# Design review: a minibinder against a bacterial GST N-terminal domain-containing protein

The starting design was a helical minibinder of 76 residues that lay with its third helix against a bacterial GST N-terminal domain-containing protein. All structures and outcomes described here were computed from a model and, though plausible, have not been checked by experiment.

Target sequence: MKLHYSLTSPYARKVRVVIIEHDMEDEVELVKANSMAEGAPEIIHNPLSKIPSLILGDGYALYDSPVICEYLDHEAGGKRLLPKEGSRRWTVLRAQALGDGILDAALGLVMESRRPEEERSAMWQERWTGAIHRGVDQIAEEIAEDAKAFDLGRITYVCALGYLDFRLPDLDWRAPHPELADWYDEISARESFARTRPPEE

Starting binder: QDSSEKSARFFELAKEALNFYAPDDPESAESIYEQLKRLFDEGNKSGAYFTLAMFLDDYMYNPKLNEFLEEIKKFL

In silico complex, binder last:
């Protein structure tokens, strides 16, 4: 299998974490891709020109990151990161949606910051910023109730919070949430998170 | 300064950044450089700036990317 990825994509990071957690590194070749390059939709086998994309042995492409993560979790045959059934499945899926929604808002802010200031929408910047803060508040509540759970939802939370540190450090999600910050520092020591951190230089 | 000098400086900086930060993907770097030229020819300098910034986003640590972007936009 081939995964089209970049070192700075938090959605691709989520997939890479799942690969490491399931010891699937020998089964998935990592292939760097840039969605801005000419011919990117054809090269990465995604009509939306987005990474990550997972190319199966028969050439079939899976996207977006939630589909890829569920596929790999299912194929691993080990302890599930996403429950196959039951009420906990919906809780984990909702957590992934929350973390991905924070990432979507963060990407909106990053893309807006790459525009000339006079072309930026202050209304959308405020809307995305508000969503991020409320989303992090919800993460903090969930971690306070159960700090020890480890699943696809928690993986998505780590990727989201790490991306905020990487691209939006002025948001300072730690100041209102010292317990969440402690949880993040502790869980970030896992090999899968340590090996997939965004570049520092 | 006149706009042709500004444009020349923009493309000099863009080429230096593309060569330095994407040495392992020269085809993508060349493709982006040609896209910047087309956007300038169309009068879409803000689109060229955005395209370059989003391409370099995969390669540059955020403080260095911000410093580069602040410098290069002086030549739009």
């Amino acid at each position: 299998m081939k995964l089209h990825y970049s070192l700075t994509s938090p959605y691709a990071r989520k997939v890479r974490v799942v690969i490491i957690e399931h010891d699937m590194e020998d089964e998935v070749e990592l292939v760097k891709a840039n969605s801005m390059a000419e011919g990117a939709p054809e090269i990465i086998h995604n009509p939306l020109s987005k990474i990550p994309s997972l190319i199966l042995g028969d050439g079939y492409a899976l996207y977006d990151s939630p589909v890829i993560c569920e596929y790999l979790d299912h194929e691993a045959g080990g302890k599930r990161l996403l429950p196959k059934e039951g009420s906990r499945r919906w809780t984990v899926l909702r957590a992934q949606a929350l973390g991905d929604g924070i990432l979507d808002a963060a990407l909106g802010l990053v893309m807006e910051s790459r525009r000339p200031e006079e072309e930026r929408s202050a209304m959308w910047q405020e809307r995305w910023t508000g969503a991020i803060h409320r989303g992090v508040d919800q993460i903090a509540e969930e971690i306070a109730e159960d700090a020890k759970a480890f699943d696809l939802g928690r993986i998505t939370y780590v990727c989201a919070l790490g991306y905020l540190d990487f691209r939006l450090p002025d948001l300072d999600w730690r100041a209102p949430h010292p317990e969440l910050a402690d949880w993040y520092d502790e869980i970030s020591a896992r090999e899968s998170f340590a090996r997939t951190r965004p570049p520092e230089e | 300064q006149d706009s042709s000098e500004k444009s020349a400086r923009f493309f000099e900086l863009a080429k230096e950044a593309l060569n330095f930060y994407a040495p392992d993907d020269p085809e993508s770097a060349e493709s982006i450089y040609e896209q910047l030229k087309r956007l300038f020819d169309e009068g879409n300098k803000s689109g060229a700036y955005f395209t370059l910034a989003m391409f370099l986003d995969d390669y540059m640590y955020n403080p260095k990317l911000n410093e580069f972007l602040e410098e290069i936009k002086k030549f739009l």

On binder helix 3, Phe50 and Met54 rested against target Met111 and Arg114, while Thr51, Met54 and Phe55 met target Met36. Binder Asp57 formed salt bridges with target Arg114 and Arg167. Helix 2, helix 4 and the loop preceding helix 4 supplied the flanking contacts. Each round applied mutations to the current lead, the best binder up to that point.

## The end of helix 3 and the adjoining loop

Round 1 combined A53R, D57A, M60F and N62E. Alongside the salt bridges of binder Asp57, Ala53 had touched target Arg114, and Met60 and Asn62 had contacted target Arg167. Predicted affinity fell, and the model could not place the binder reliably. Removing an acid and adding a base beside two arginines probably hurt, although no single mutation could be blamed.

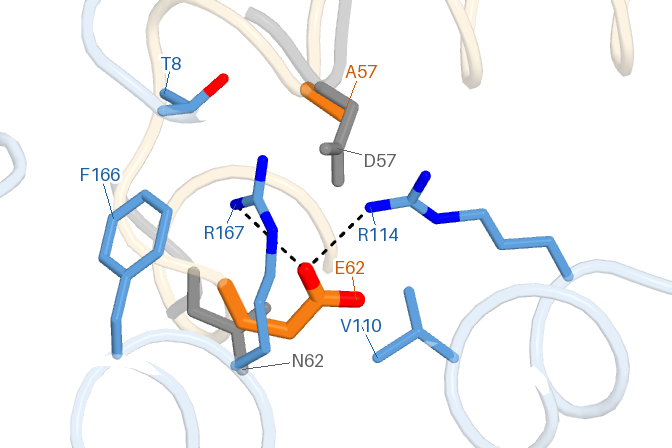
D57A and N62E near target Arg114 and Arg167, with old side chains in gray, new ones in orange and target residues in blue. Throughout, dashed lines are the polar contacts of just the one model drawn; the text counts only contacts that most of the models share.

Round 2 tried D57S, D58S, Y61Q and N62V. Binder Asp58 had hydrogen-bonded to target Thr8 and Asn34, Tyr61 had leaned on target Glu200 and Glu201, and the other two had contacted target Arg167. The result was a fall in predicted affinity, with no dependable pose. Loss of the binder's Asp57 carboxylate, shared with round 1, was a plausible cause.

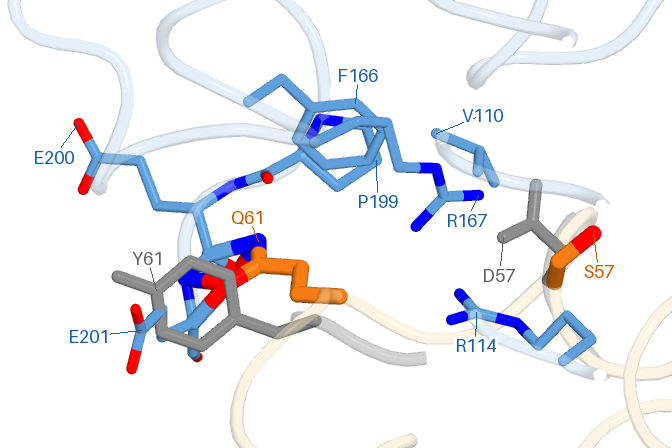
Y61Q and D57S with target Arg114, Arg167, Glu200 and Glu201.

In round 3, Y61D alone replaced the ring lying against target Glu200 and Glu201. Predicted affinity held about level, so the starting design stayed. The aspartate only grazed that patch, suggesting that the ring's packing contributed little.

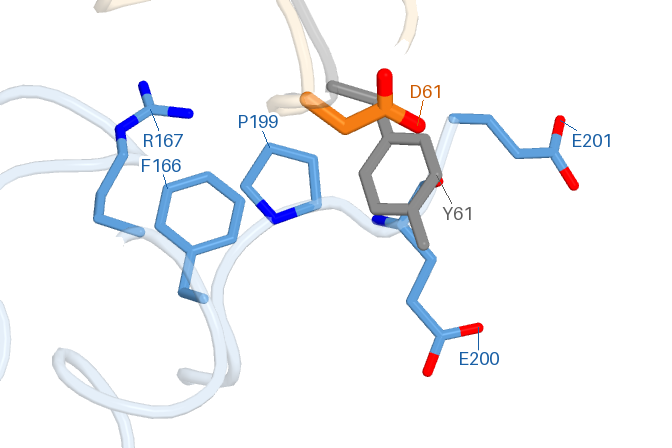
Y61D beside target Phe166, Arg167 and Pro199 through Glu201.

Round 4 made Y59T, at a tyrosine that had just brushed target Asn34. There was no real change in predicted affinity, and the mutation was dropped. The threonine lightly touched target Thr8, while binder Asp58 lost its hydrogen bond to that residue, apparently at little cost.

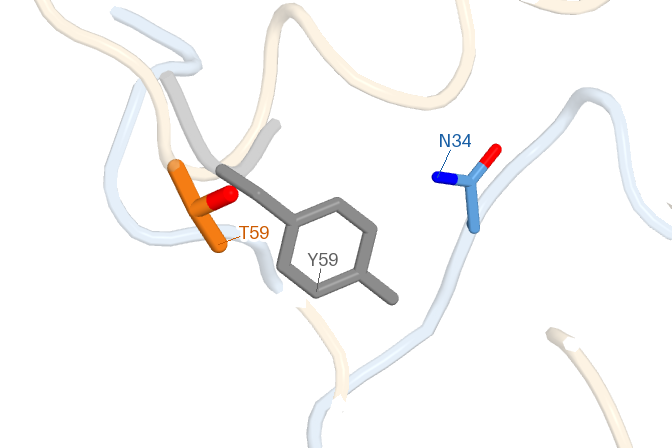
Y59T next to target Asn34.

Round 5 used Y61F to remove the hydroxyl from the ring beside target Glu200 and Glu201. Predicted affinity stayed much the same, and the current lead was retained. Phenylalanine met the same glutamates, so the hydroxyl seemed dispensable.

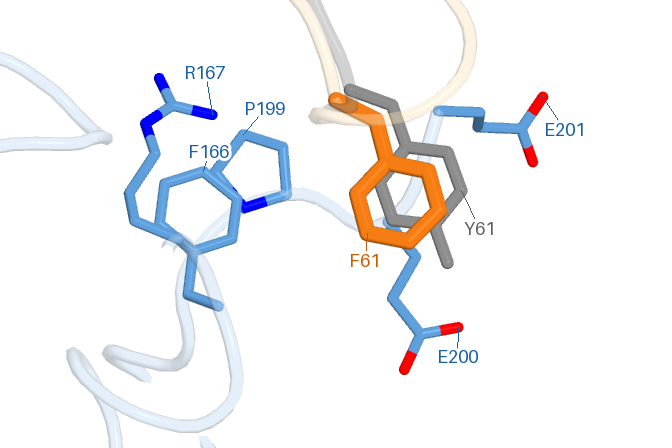
Y61F with target Pro199, Glu200 and Glu201.

## Helix 4 and the start of helix 3

Round 6 introduced N66R in helix 4, where the asparagine had hydrogen-bonded to target Arg114. Predicted affinity rose, and this variant became the current lead. The new arginine had no stable partner on the target, so its own contacts did not explain the gain. The effect may have been indirect: binder Asp57 and Met60 now packed against target Arg114, and Tyr61 against target Pro199, although other contacts lapsed, including the hydrogen bond from binder Asp58 to target Asn34.

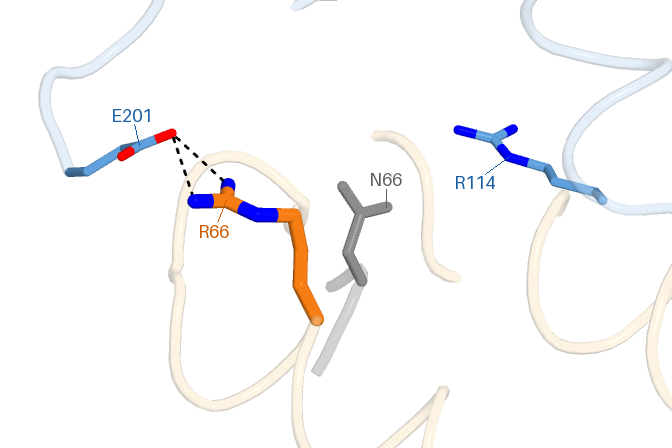
N66R with target Arg114 and Glu201.

Round 7 brought together S46D, Y49T, D57P and Y61E. Binder Ser46 had hydrogen-bonded to target Glu119, Tyr49 had skimmed target Arg114, Asp57 had bridged both target arginines, and Tyr61 had rested on target Phe166 and Pro199. Predicted affinity fell sharply, and no trustworthy pose emerged. Proline would remove the salt bridges and could distort the helix, while the new acids may have been repelled by target glutamates.

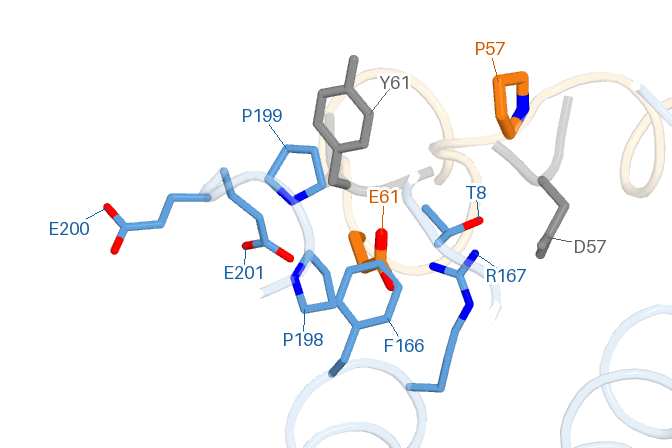
D57P and Y61E, laid onto the earlier design's pose, near target Thr8, Phe166, Arg167 and Pro199.

Round 8 tested S46G, removing the side chain that touched target Pro116 and bonded to target Glu119. A large rise in predicted affinity followed, and the mutation was carried forward. Glycine scarcely reached target Pro116, but binder Tyr21, Ser28 and Asp58 gained packing against target Asn34, Ala37 and Thr8, respectively. Less bulk here may have let the binder settle closer elsewhere.

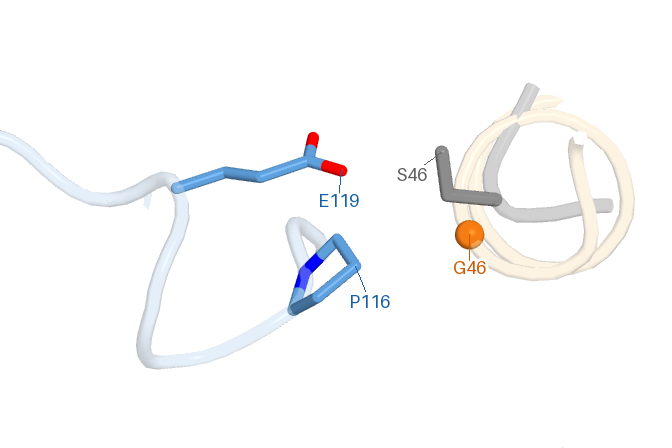
S46G opposite target Pro116 and Glu119.

## Around the target's arginines and C-terminal tail

Round 9 combined L36I, A53G, Y61A and N62E. Binder Ala53 had lain against target Arg114 and Tyr61 against target Phe166 and Pro199, while Leu36 and Asn62 had no lasting contact in the current lead. Predicted affinity rose, and all four mutations were kept.

The pose shifted. Binder Glu62 formed salt bridges with target Arg114 and Arg167, and Ala61 made a backbone-to-backbone hydrogen bond with target Glu201. Binder Gly53 hardly met target Arg114, and Ile36 stayed off the interface. Added charge pairing and a closer approach by the loop were likely contributors, though neither was isolated. N62E had also appeared in round 1, there accompanied by the loss of binder Asp57.

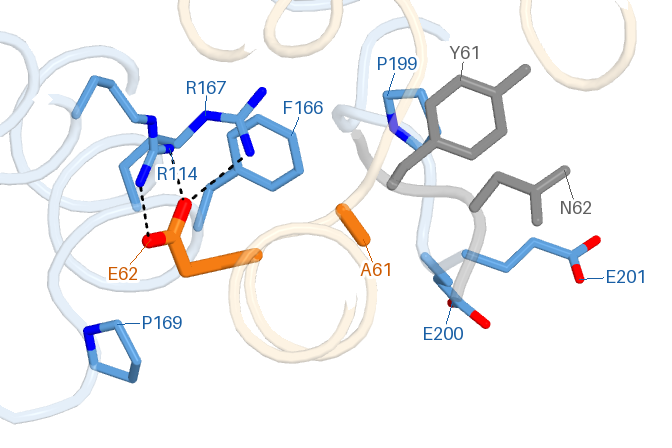
Y61A and N62E with target Arg114, Arg167, Glu200 and Glu201.

Round 10 applied G46D, D58N, E62D and L65D. Binder Gly46 had sat near target Glu119, Asp58 had bonded to target Asn34, Glu62 had paired with both target arginines, and Leu65 had pressed on target Arg114. Predicted affinity fell steeply, leaving the pose uncertain. Possible causes included an acid crowded beside target Glu119, a shorter reach at binder position 62 and lost leucine packing.

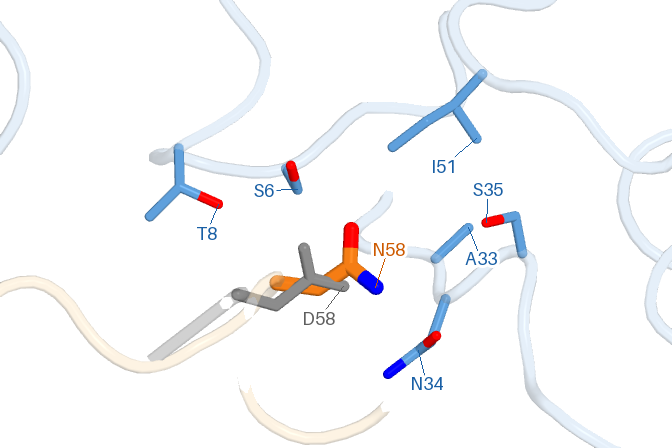
D58N among target Ser6, Thr8 and Asn34.

Round 11 made I32R, T51I, A61S and K73E. Binder Ile32 and Thr51 had packed against target Met36, Ala61 had bonded to the backbone of target Glu201, and Lys73 had lacked a steady partner. The fall in predicted affinity was large. Binder Arg32 left target Met36, Ile51 only grazed it, and Ser61 lacked the backbone bond. Binder Glu73 reached target Pro116 and the backbone of target Glu117, but sat near the like charge of target Glu118. Any of the losses, or that repulsion, could have contributed.

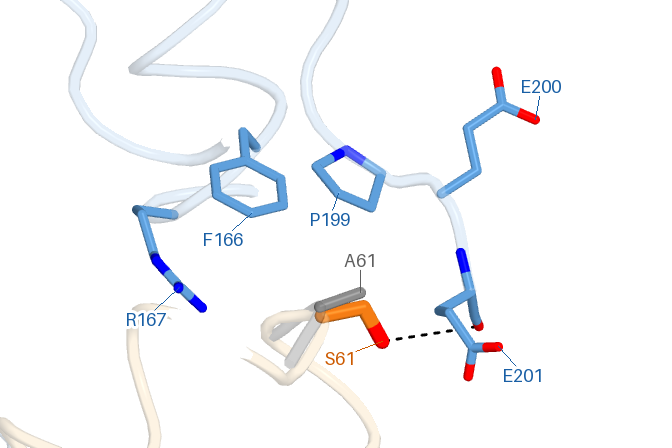
A61S beside target Pro199, Glu200 and Glu201.

Round 12 comprised D25Y, F50R, D57G and E62R. Binder Asp25 had brushed target Asn34, Phe50 had covered target Met111, Arg114 and Arg115, and Asp57 and Glu62 had supplied salt bridges. Predicted affinity fell far below that of the current lead, and the model settled on no clear pose. Removing acids and adding arginines opposite an arginine-rich surface probably turned attraction into repulsion.

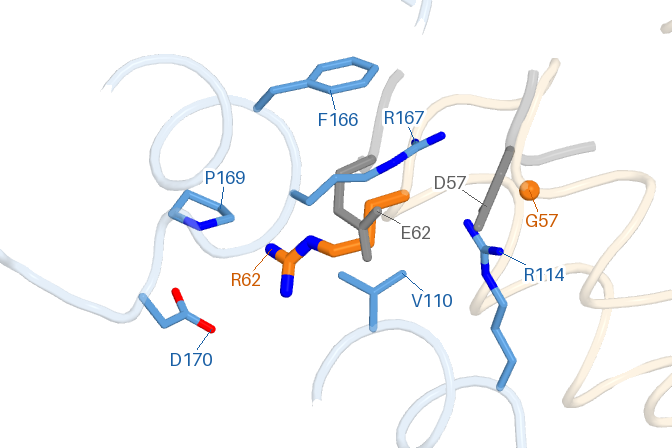
D57G and E62R facing target Arg114, Arg167 and Asp170.

## Helix 2 and the loop before it

Round 13 examined E42A, at a helix 2 position without steady target contact. Predicted affinity was essentially unchanged, and the mutation was not kept. Alanine also stayed clear of the target, and a new salt bridge from binder Lys64 to target Glu201 brought no evident benefit.

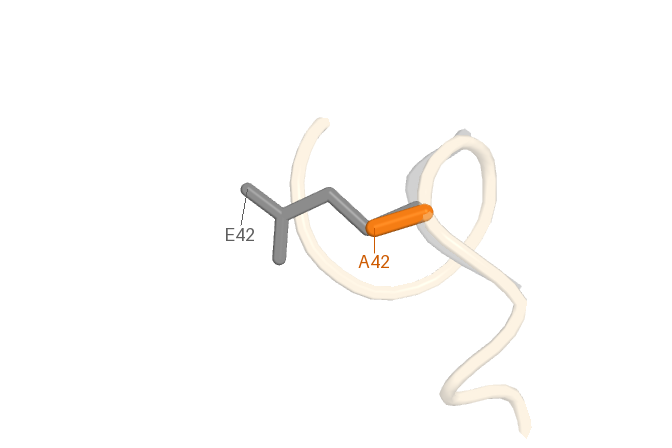
E42A, with no target residue close enough to be drawn.

In round 14, D24E lengthened a loop acid that had no regular partner on the target. The current lead stood, as predicted affinity hardly moved. The glutamate just reached target Lys32, presumably too loosely to matter.

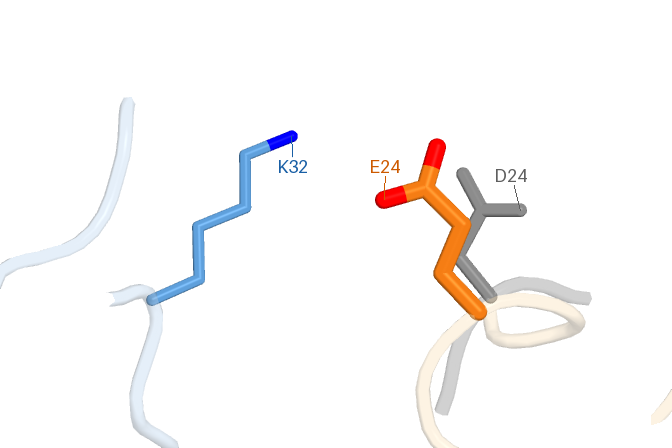
D24E near target Lys32.

Round 15 changed another acid outside the interface with D41L. Predicted affinity neither rose nor fell appreciably, and the variant was set aside. Leucine found no target surface to cover, which may explain the result, although binder Ser31 and Phe55 gained contacts with target Glu38 and Met36.

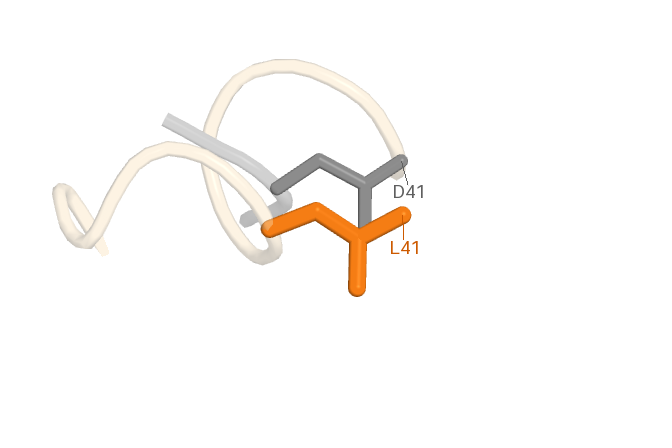
D41L, with no target residue within drawing distance.

## The binding faces of helices 3 and 4

Round 16 combined F50N, D58L, E62Q and L69V. Binder Phe50 had lain across target Met111, Arg114 and Arg115, Asp58 had bonded to target Asn34, Glu62 had bridged target Arg114 and Arg167, and Leu69 had lightly touched target Arg114. Predicted affinity fell heavily, and the binder could not be placed with confidence. Giving up aromatic packing and two acids together was the likely reason.

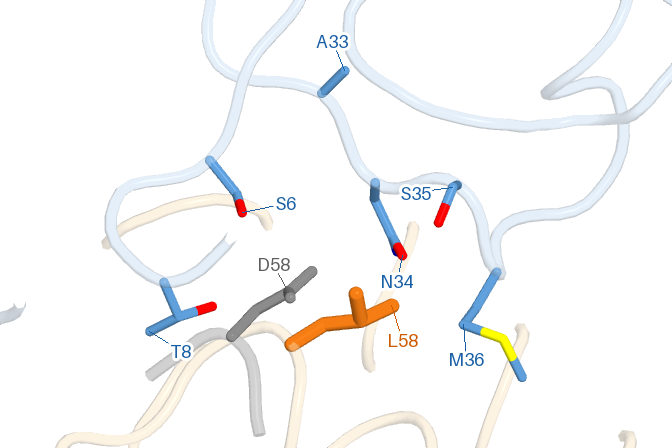
D58L among target Ser6, Thr8, Asn34 and Met36.

## The whole interface

The best design came from round 9 and carried L36I, S46G, A53G, Y61A, N62E and N66R. Its predicted affinity was far above that of the start, and its interface was modelled with confidence. In this pose, binder Arg66 packed against target Pro169 and formed a salt bridge with target Asp170.

Final binder: QDSSEKSARFFELAKEALNFYAPDDPESAESIYEQIKRLFDEGNKGGAYFTLGMFLDDYMAEPKLREFLEEIKKFL

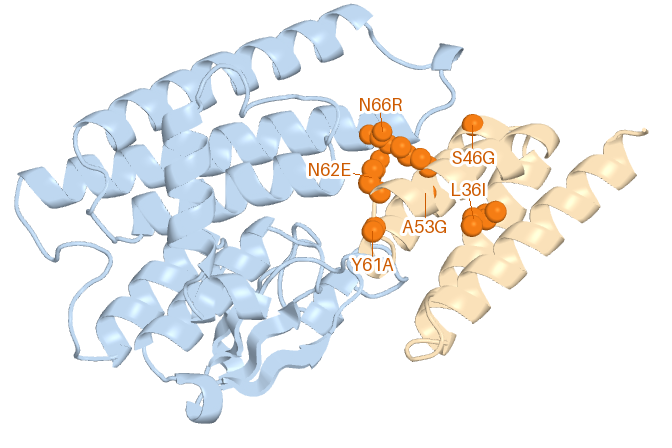
The final complex, with the target in pale blue, the binder in pale orange and side chains that differ from the start as orange spheres.

The predictions favored acids facing target Arg114 and Arg167, supplied by binder Asp57 and Glu62, with Asp58 hydrogen-bonding to target Asn34. They also favored nonpolar packing, from binder Phe50 and Met54 on target Met111 and Arg114, and from binder Ile32, Thr51 and Met54 around target Met36. Support for these positions came from contacts and grouped mutations, so their individual worth remained uncertain.

The clearest single preferences were glycine at binder position 46 and arginine at 66. Binder position 61 needed no ring, and alanine there accompanied a backbone bond to the target's tail. Mutations at binder positions 24, 41, 42 and 59 made little difference. The predictions argued against combinations that removed binder Asp57, set positive charge against the target's arginines, or stripped the packing from target Met36 and Met111.